# Editing an antibody against a Coraliomargarita sinensis protein

The target is a soluble ligand binding domain-containing protein from Coraliomargarita sinensis, possibly a single domain of it.

Target sequence, whose residues appear below without a VH or VL prefix: MVTVLGHGVVEGKEGHYYFKTGYTLRQLLTDGTVELIKYPARVIRIQRESDKKKIISVDRKKLIEDPNIDGFTLKEGDIIYITEPFL

Starting antibody Fv, numbered sequentially along each chain: VH: EVQLVESGGGVVQPGGSLRLSCVASGFTFDDSRGNWVRQAPGKGLEWVAFVRYDTSRKYYAESVRGRFTISRDDSKNTVFLQMDSLRPEDTAIYYCAKIERDDDDDDEEHRSNHWGQGTLVTVSS VL: QSALTQPASVSGSPGQSITISCTGTTSDVDDLDEVSWYQQHPGKAPKAIIFDTDERHSGISNRFSGSKFGNTASLTISGLQAEDEADYYCAADDLEERALFGGGTKVTVL

Here is the predicted structure of the unmutated complex.
């Protein structure tokens, strides 16, 4: 189970998402599971339960558009922040 | 052609109020985020306020929170800034800025970011 | 107060490349957020040049390029021309609470 938060997620769609082993962030963003606003931030931030002090940054544009980029395998307890830019 | 035009600036005494308007032409605000950015004479740019396209979220710089209110009226294609309890340090040119992003198509990765010409607000006795 | 640090000035000769840095302070993140860049000639409104760190706005010359490494974004102007003499500002968001501008960099063409 992962948690998706931030104002880049459509209102009411923040929360917990269940997944099977081997599921990736690319899949989460592209298979209709998570609904994003029209203009979400390009950088997605991930906090991992195994190292809560380290924030992992993922380029959403490259993740979705470049099949040669690793899809970013999700782990139990991941917190995924998708924000809304102002400027 | 796309234009943003600010109005409502002027000279006011400390403690006074002004209401700024930003009218868009050549496009609509309905999918855009509205920002006010100010520039004091001889100084850099300072972000002031943000309103989401659906008005669900509004944010303010700490220096103006509680005194300024951002709003929008999509029927008039206009973003507003209500400025109350004005102080001398609020003296600046106030710019309206609009950011468009398109995440549907590679040909549309170019984005228009439009700024108005600014409207001068002077707060002095 | 700006949380994005830019050099006060950068200068170069016509035809050279110059780079303007924009460094964020990070309390909870290893990388800088997406950065936008704005050009402002004296007496004029700002003009957007770069969004999403490295994407040029429509009509912006390919002499302008953006990049990011770690907590520092950079604007590079290649083939420097007299009309590039202006103030340049970076901007970024801070955890969905506010937007911030850097203090600005004056570019002088010698």
């Amino acid at each position: 189970m992962v948690t998706v938060l931030g104002h880049g997620v459509v209102e009411g769609k923040e929360g917990h998402y269940y997944f099977k082993t081997g599921y990736t962030l690319r899949q989460l963003l592209t298979d209709g599971t998570v609904e994003l606003i029209k203009y979400p931030a390009r950088v997605i931030r991930i906090q991992r339960e195994s190292d809560k002090k380290k924030i992992i940054s993922v380029d959403r544009k490259k993740l979705i558009e470049d099949p040669n980029i690793d899809g970013f395998t999700l782990k139990e307890g991941d917190i995924i922040y998708i924000t809304e830019p102002f400027l | 052609e796309v234009q943003l035009v600010e109005s409502g600036g002027g000279v006011v005494q400390p403690g006074g109020s002004l209401r700024l308007s930003c009218v868009a032409s050549g496009f609509t605000f309905d999918d855009s985020r509205g920002n006010w950015v100010r520039q004091a004479p001889g100084k850099g740019l300072e972000w002031v306020a943000f309103v989401r396209y659906d008005t669900s979220r509004k944010y303010y710089a700490e220096s103006v929170r509680g005194r300024f209110t951002i709003s929008r009226d999509d029927s008039k294609n206009t973003v507003f800034l209500q400025m109350d309890s004005l102080r001398p340090e609020d003296t600046a040119i106030y710019y309206c800025a609009k950011i468009e992003r398109d995440d549907d198509d590679d040909d549309e990765e170019h984005r228009s970011n439009h700024w108005g010409q600014g409207t001068l607000v002077t707060v002095s006795s | 107060q700006s949380a994005l640090t830019q050099p006060a000035s950068v200068s170069g000769s016509p035809g050279q490349s110059i780079t303007i840095s924009c460094t964020g302070t990070t309390s909870d993140v290893d990388d800088l957020d997406e950065v936008s860049w704005y050009q402002q000639h004296p007496g004029k409104a700002p003009k957007a040049i770069i969004f999403d760190t490295d994407e040029r706005h429509s009509g912006i010359s390919n002499r302008f390029s953006g990049s990011k490494f770690g907590n520092t974004a950079s604007l590079t102007i290649s083939g420097l021309q007299a009309e590039d003499e202006a103030d340049y500002y970076c901007a970024a968001d801070d955890l969905e609470e506010r937007a911030l501008f850097g203090g600005g960099t004056k570019v002088t063409v010698l």

All structures and effects on binding described here were computed, not measured.

## 1. VH E109P

We began in CDR-H3, where VH Glu109 formed a salt bridge with the target's Lys61 but also lay near Glu65. Predicted binding was essentially unchanged, so the starting design remained the parent sequence. Proline made no lasting contact. Perhaps losing an attraction and a repulsion together evened out.

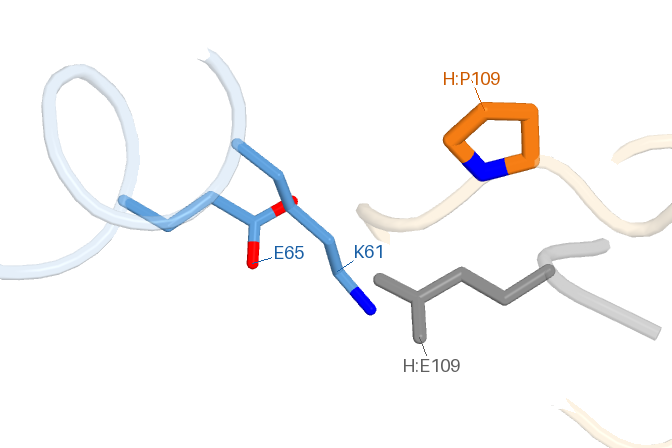
VH E109P near target Lys61 and Glu65, with the old side chain gray, the new one orange and target residues blue. Throughout, dashed lines are the polar contacts of just the one model drawn; the text follows the consensus of the predictions, so the two can differ.

## 2. VH F50I

VH Phe50, in CDR-H2, rested against the target's Phe86. Isoleucine was predicted to bind worse and was dropped. It still reached Phe86, but VH Asn35 lost its hydrogen bond to that residue's backbone. A broad aromatic face probably seated Phe86 better than a small branched side chain.

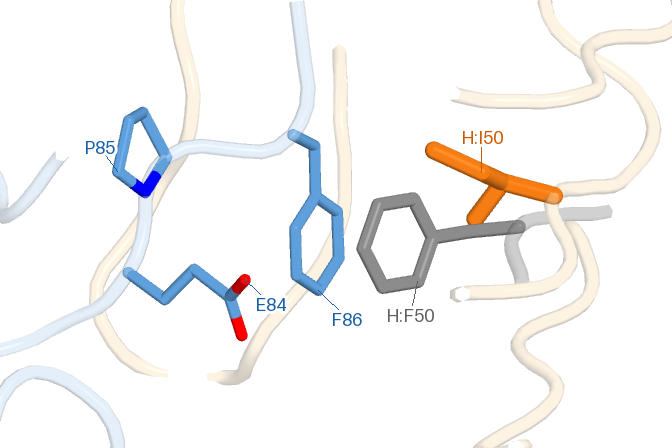
VH F50I with target Glu84, Pro85 and Phe86.

## 3. VH D31S + VH F50V + VL E96I

VH Asp31 paired with Lys38 and bonded to Tyr39, while VH Phe50 met Phe86. VL Glu96 lay against Gly6, His7 and Thr83, hydrogen bonding to the backbone of His7 and Glu84.

This combination was expected to hurt. Valine kept touching Phe86, but serine and isoleucine held no stable contacts. Lost polar bonds and the missing ring could each have contributed.

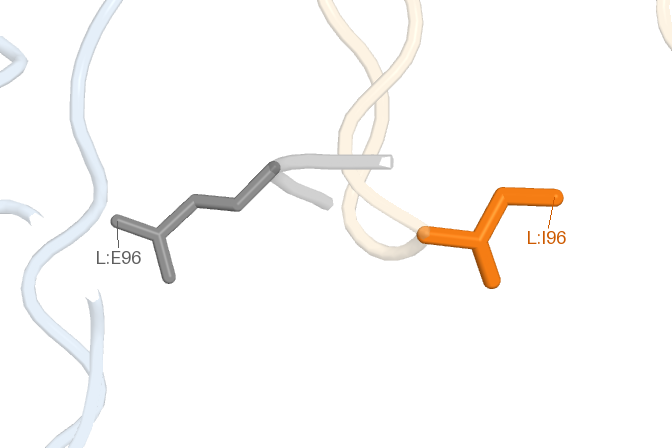
VL E96I, with the old binder overlaid on the new pose and no target residue near enough to draw.

## 4. VH F50Y + VH I99Y + VL D30G

Here VH Phe50 touched Phe86, VH Ile99 touched Leu87, and VL Asp30 grazed Lys54 and Ile55. Predicted binding was weaker, and the parent sequence stayed.

The antibody shifted. VH Tyr50 bonded to His7 instead of packing with Phe86, VH Tyr99 met Pro85 and Leu87, and glycine had no regular partner. The added bulk may have crowded the target's tail.

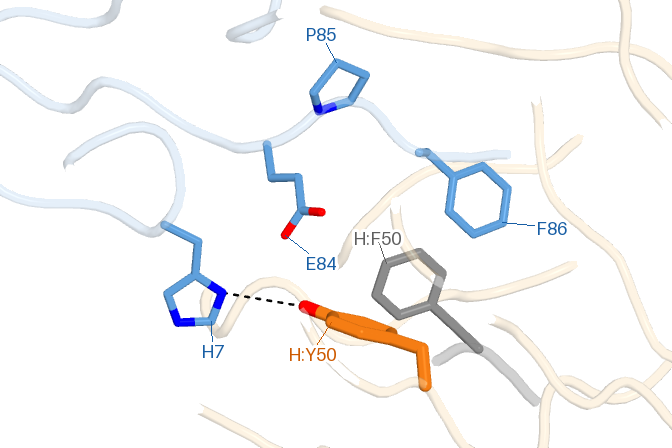
VH F50Y with target His7, Glu84, Pro85 and Phe86.

## 5. VL E34Q

In CDR-L1, VL Glu34 leaned on Arg42 and Val43. Glutamine was predicted to stabilize the complex, and this mutant became the parent sequence.

VL Gln34 packed against Ala41 and hydrogen bonded to the backbone of Arg42 and Val43. An amide can both donate and accept hydrogen bonds, which probably suited this exposed main chain better than glutamate did.

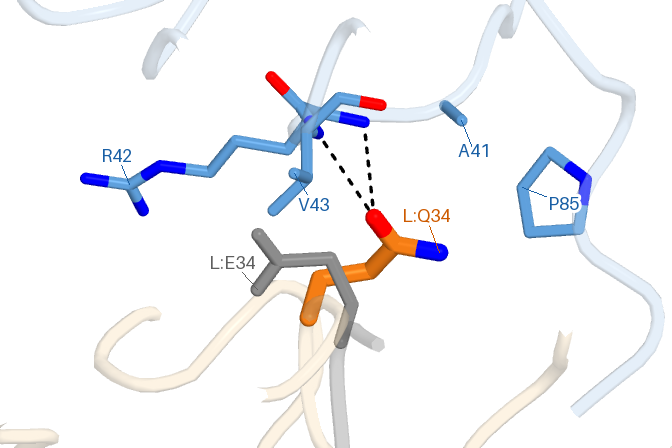
VL E34Q with target Ala41, Arg42, Val43 and Pro85.

## 6. VL Q34D + VL D93Q

VL Gln34 held the contacts just described, while VL Asp93, in CDR-L3, touched Pro85 and bonded to the Phe86 backbone. Changing both made little predicted difference, and neither edit was kept.

In a shifted pose, VL Asp34 preserved the bonds to Arg42 and Val43, so an amide was evidently not required for them. VL Gln93 bonded to Arg45 and the Glu84 backbone and packed against Pro85 and Phe86. Gains and losses seemingly balanced.

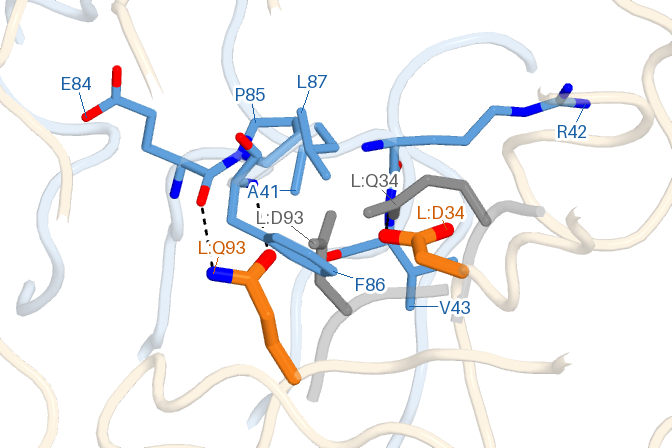
VL D93Q + VL Q34D with target Ala41 to Val43 and Glu84 to Leu87.

## 7. VL D33E

VL Asp33, in CDR-L1, made a salt bridge with Arg45. Lengthening it by one carbon was predicted to destabilize the complex, so the edit was set aside. Glutamate gave up Arg45 for a hydrogen bond to Thr83. In this pose, the shorter acid apparently placed its charge better.

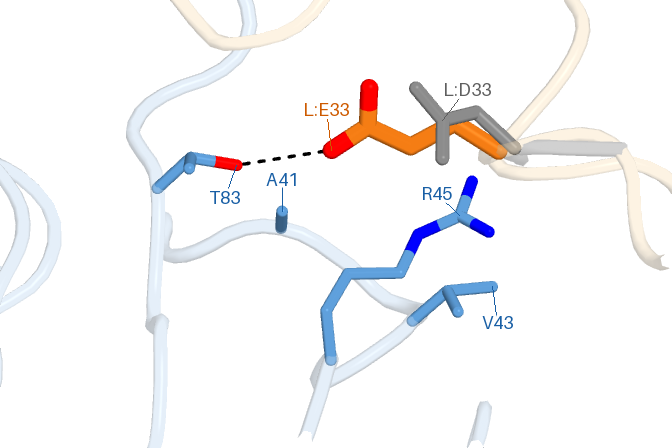
VL D33E with target Ala41, Val43, Arg45 and Thr83.

## 8. VL Q34D + VL D93Q + VL A99Y

This mutant repeated the pair from mutant 6, at residues contacting Ala41 to Val43, Pro85 and Phe86. It also replaced VL Ala99, which touched Phe86 and Leu87. It was predicted to bind better, and all three edits entered the parent sequence.

The pose moved again. VL Gln93 bonded to the backbone of Glu84 and Phe86, and VL Asp33 now met Val43 and Ser57. Since the pair alone had been neutral, tyrosine made the difference in this background, probably by covering Phe86 and Leu87 more fully than alanine could.

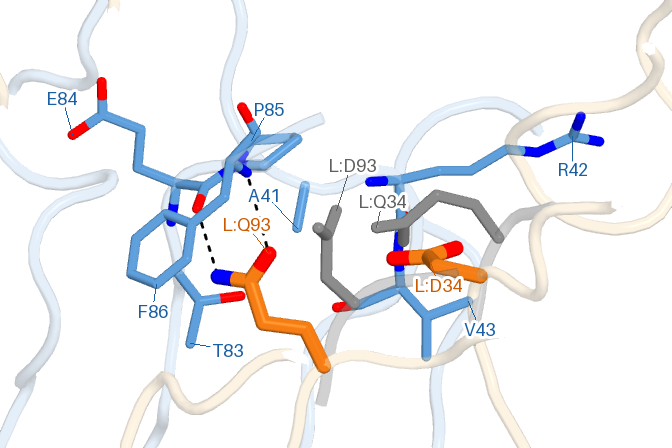
VL D93Q + VL Q34D with target Ala41 to Val43 and Thr83 to Phe86.

## 9. VH R57Y + VH D102E + VL D33E

VH Arg57 lay against His7 and paired with Glu14, VH Asp102 skimmed Tyr39, and VL Asp33 contacted Val43 and Ser57. Predicted binding held level, leaving the parent sequence in place.

VH Tyr57 traded the salt bridge for packing against Glu11 while keeping His7. VH Glu102 still only brushed Tyr39, and VL Glu33 retained both partners. These looked like roughly even exchanges.

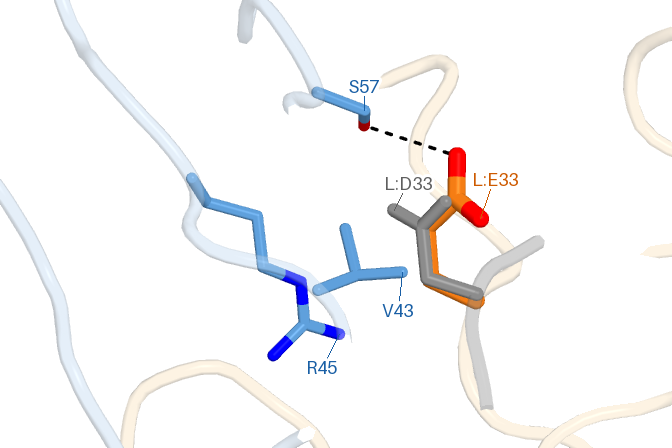
VL D33E with target Val43, Arg45 and Ser57.

## 10. VH R33H + VL D33E

VH Arg33, in CDR-H1, packed and formed a salt bridge with Glu84, while VL Asp33 still met Val43 and Ser57. Together the edits were expected to help, and both were carried forward.

Histidine stayed against Glu84 without the salt bridge. VL Glu33 spanned Val43, Arg45 and Ser57, and VL Asp31 gained a salt bridge to Arg45. The longer acid may have suited the shifted pose, unlike that of mutant 7, but its share cannot be separated from histidine's.

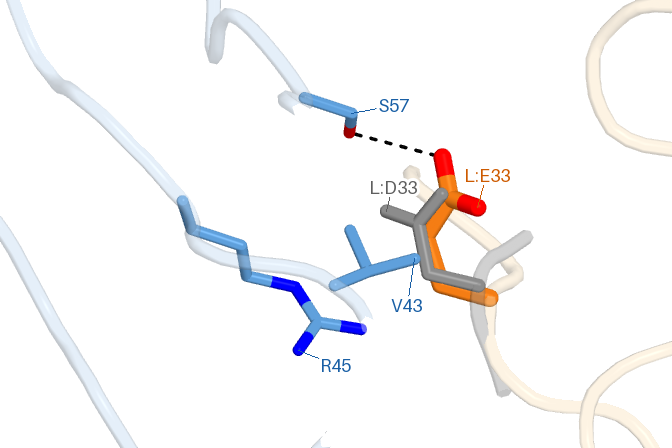
VL D33E beside target Val43, Arg45 and Ser57.

## 11. VH R57Y + VH I99L + VH D102E + VL D31N

VH Arg57 contacted His7, VH Ile99 met Leu87, and VH Asp102 grazed Tyr39. VL Asp31 engaged Arg45 and Ile55. Predicted binding was stronger, making this the parent sequence.

VH Tyr57 kept His7 and bonded to Glu84, VH Leu99 spread across Pro85, Phe86 and Leu87, and VH Glu102 made a backbone hydrogen bond with Tyr39. VL Asn31 replaced its salt bridge with hydrogen bonds to Arg45 and Ser57. Fuller packing around the tail and a wider polar network were plausible causes, though no edit was isolated.

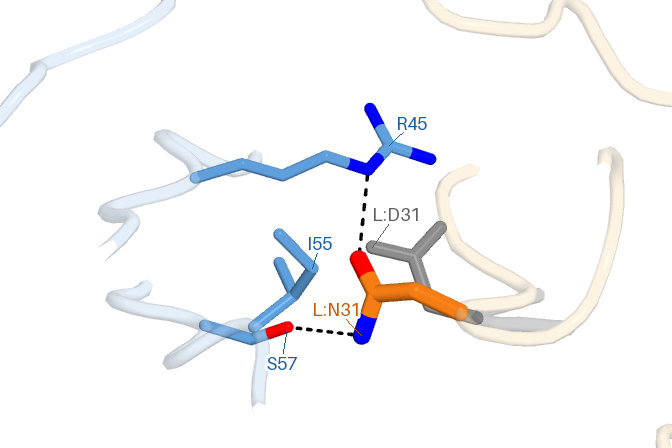
VL D31N with target Arg45, Ile55 and Ser57.

## 12. VH R101Y + VH E102Y

Both CDR-H3 residues met Tyr39, VH Arg101 by packing and VH Glu102 through a backbone hydrogen bond. The mutant was predicted to bind about equally well and was not adopted. VH Tyr101 took over the packing, while VH Tyr102 made only glancing contact. Extra rings seemingly offered little at this edge.

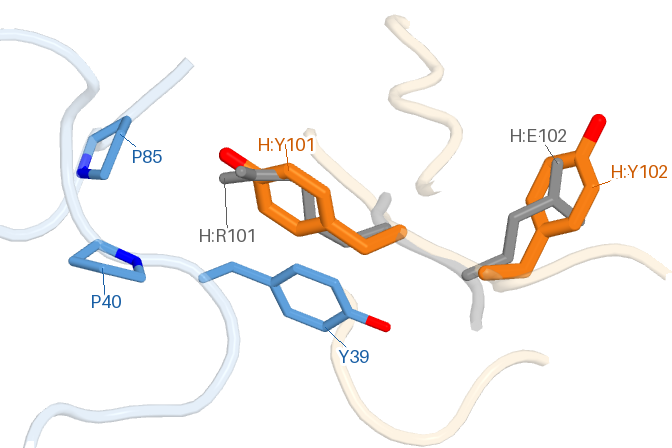
VH R101Y + VH E102Y with target Tyr39, Pro40 and Pro85.

## 13. VH K98Y + VL D52P

VH Lys98 scarcely reached Leu87, and VL Asp52, in CDR-L2, lay against Arg42. This pair was predicted to destabilize the complex greatly and was discarded.

Both replacements kept those contacts, which therefore explain little. Elsewhere, VH Arg101 left Tyr39 and VL Asn31 lost Ser57. Proline may have distorted its loop while removing an acid beside Arg42, or tyrosine may have disturbed the base of CDR-H3.

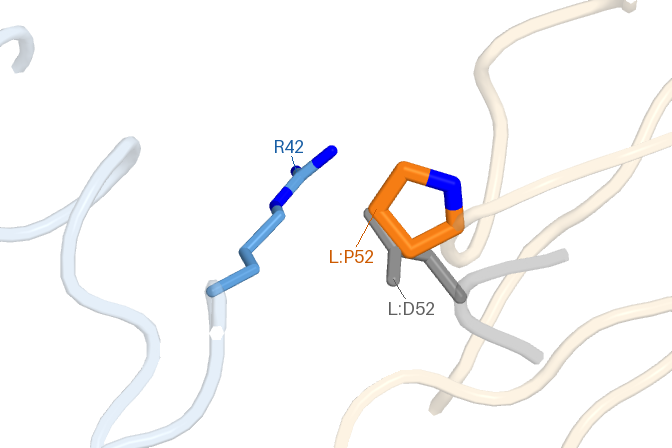
VL D52P with target Arg42.

## 14. VH D31S + VH H33Y + VH F50L

VH Asp31 now only brushed Tyr39, VH His33 bonded to Glu84, and VH Phe50 supported Phe86. The mutant was predicted to bind worse, so we kept the parent sequence.

Serine had no persistent contact, tyrosine kept Glu84 and added Phe86, and leucine still touched Phe86. However, VH Tyr59 lost Phe86 and VL Gln93 lost Pro85. The pocket may have been disturbed, consistent with the other mutants lacking VH Phe50.

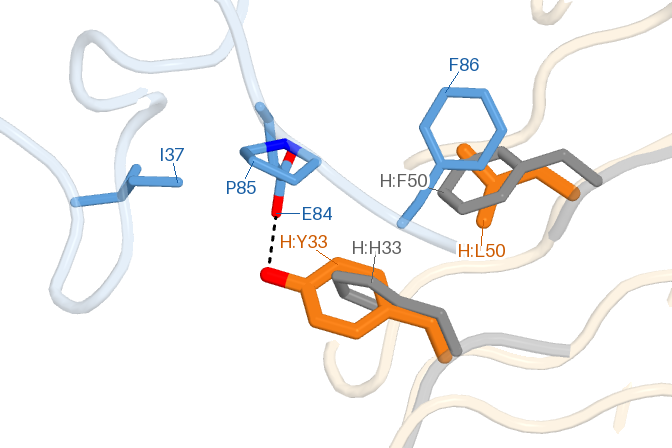
VH H33Y + VH F50L with target Ile37, Glu84, Pro85 and Phe86.

## 15. VH K98D + VH D103P + VL E97F + VL Y99D

VH Lys98 grazed Leu87, and VH Asp103 paired with Lys38. VL Glu97 touched Phe86, while VL Tyr99 covered Phe86 and Leu87. These edits were expected to hurt and went no further.

VH Asp98 remained marginal, VH Pro103 exchanged the salt bridge for packing with Tyr39, and VL Phe97 met Thr83 and Phe86. VL Asp99 lost Leu87. A charge beside the hydrophobic tail was a likely cost, though not the only candidate.

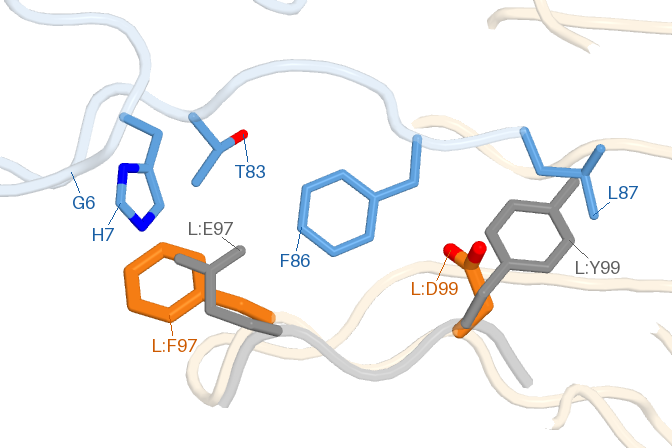
VL E97F + VL Y99D with target Gly6, His7, Thr83, Phe86 and Leu87.

## 16. VL Q93I

VL Gln93 bonded to the backbone of Glu84 and Phe86 and packed against Pro85 and Phe86. With isoleucine, predicted binding was weaker, so glutamine stayed.

Isoleucine kept Phe86 packing and made a backbone bond with Arg45, but its side chain could not hydrogen bond to the tail. Even beside hydrophobic residues, the target's main chain apparently needed a polar partner.

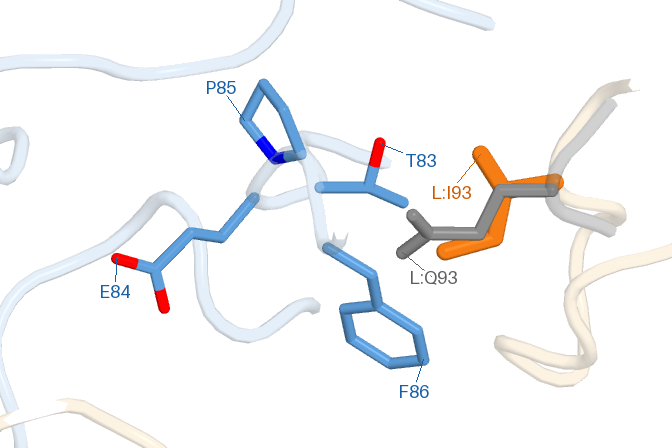
VL Q93I with target Thr83, Glu84, Pro85 and Phe86.

## 17. VL D34I + VL D52E + VL L95V

VL Asp34 packed against Val43 and bonded to its backbone, VL Asp52 met Arg42, and VL Leu95 rested on Arg45 and Tyr81. The mutant was predicted to bind far worse and was dropped.

Glutamate and valine kept their partners, but isoleucine made no sustained contact. VL Asn31 and VL Glu33 both lost their bonds to Ser57. Removing the polar anchor at VL position 34 may have loosened CDR-L1, although the other edits could share the blame.

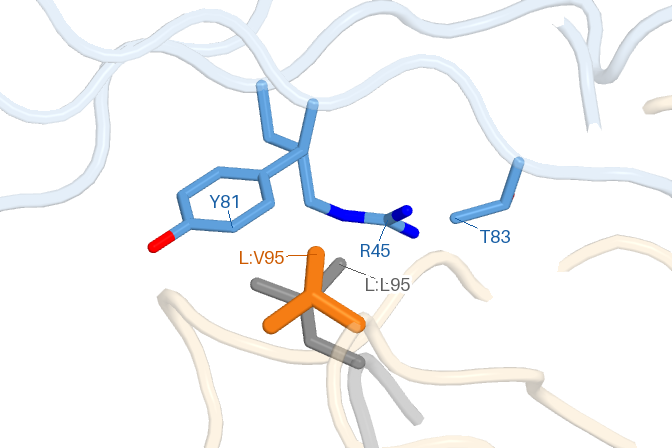
VL L95V with target Arg45, Tyr81 and Thr83.

## 18. VH R111Y + VL L95G

VH Arg111 skimmed Pro85 and Leu87, while VL Leu95 packed against Arg45 and Tyr81. The pair was predicted to destabilize the complex and was not kept.

Tyrosine only brushed Pro40 and Pro85, and glycine merely grazed Thr83. VH Leu99 also lost Pro85 and Phe86. Removing the leucine side chain probably left a gap that nothing made up for.

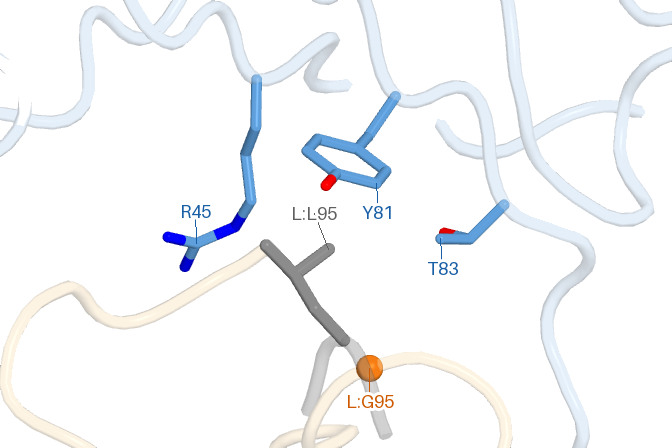
VL L95G with target Arg45, Tyr81 and Thr83.

## What the target wants from a binder

The best design was mutant 11, predicted to bind far better than the start, with a confidently modelled interface. It carried VH R33H + VH R57Y + VH I99L + VH D102E + VL D31N + VL D33E + VL E34D + VL D93Q + VL A99Y.

Final sequence: VH: EVQLVESGGGVVQPGGSLRLSCVASGFTFDDSHGNWVRQAPGKGLEWVAFVRYDTSYKYYAESVRGRFTISRDDSKNTVFLQMDSLRPEDTAIYYCAKLEREDDDDDEEHRSNHWGQGTLVTVSS VL: QSALTQPASVSGSPGQSITISCTGTTSDVDNLEDVSWYQQHPGKAPKAIIFDTDERHSGISNRFSGSKFGNTASLTISGLQAEDEADYYCAAQDLEERYLFGGGTKVTVL

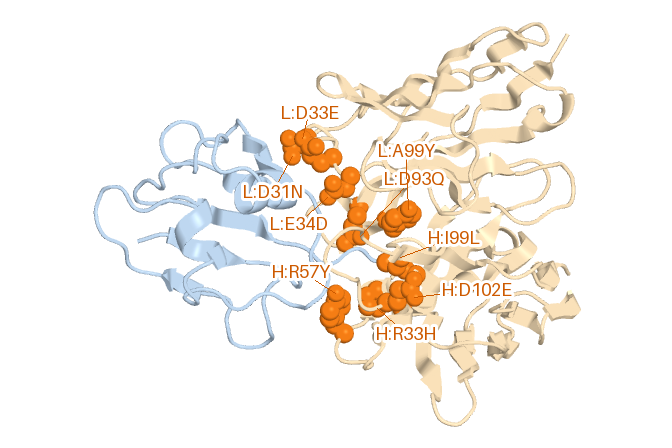
The final complex, with the target pale blue, the binder pale orange and side chains that differ from the start as orange spheres.

The predictions favor enclosing the target's tail, Pro85 to Leu87, with aromatic and aliphatic side chains: VH Trp47, VH Phe50, VH Tyr59, VH Leu99 and VL Tyr99. They also favor polar partners for its backbone, here VH Asn35 and VL Gln93. Nearby, Glu84 was met by VH His33, VH Arg52 and VH Tyr57.

Along Val43, Arg45 and Ser57, they favor hydrogen bonding side chains at VL positions 31, 33 and 34, with the best length depending on the pose. Acids near Arg42 and a leucine against Arg45 and Tyr81 completed that face, while the contacts at Tyr39 and Lys61 appeared more forgiving.

The predictions argue against replacing VH Phe50 or making VL position 93 hydrophobic. More tentatively, since these edits came in groups, they disfavor a hydrophobe at VL 34, a charge at VL 99, shrinking VL Leu95, and changing VL Asp52 or VH Lys98.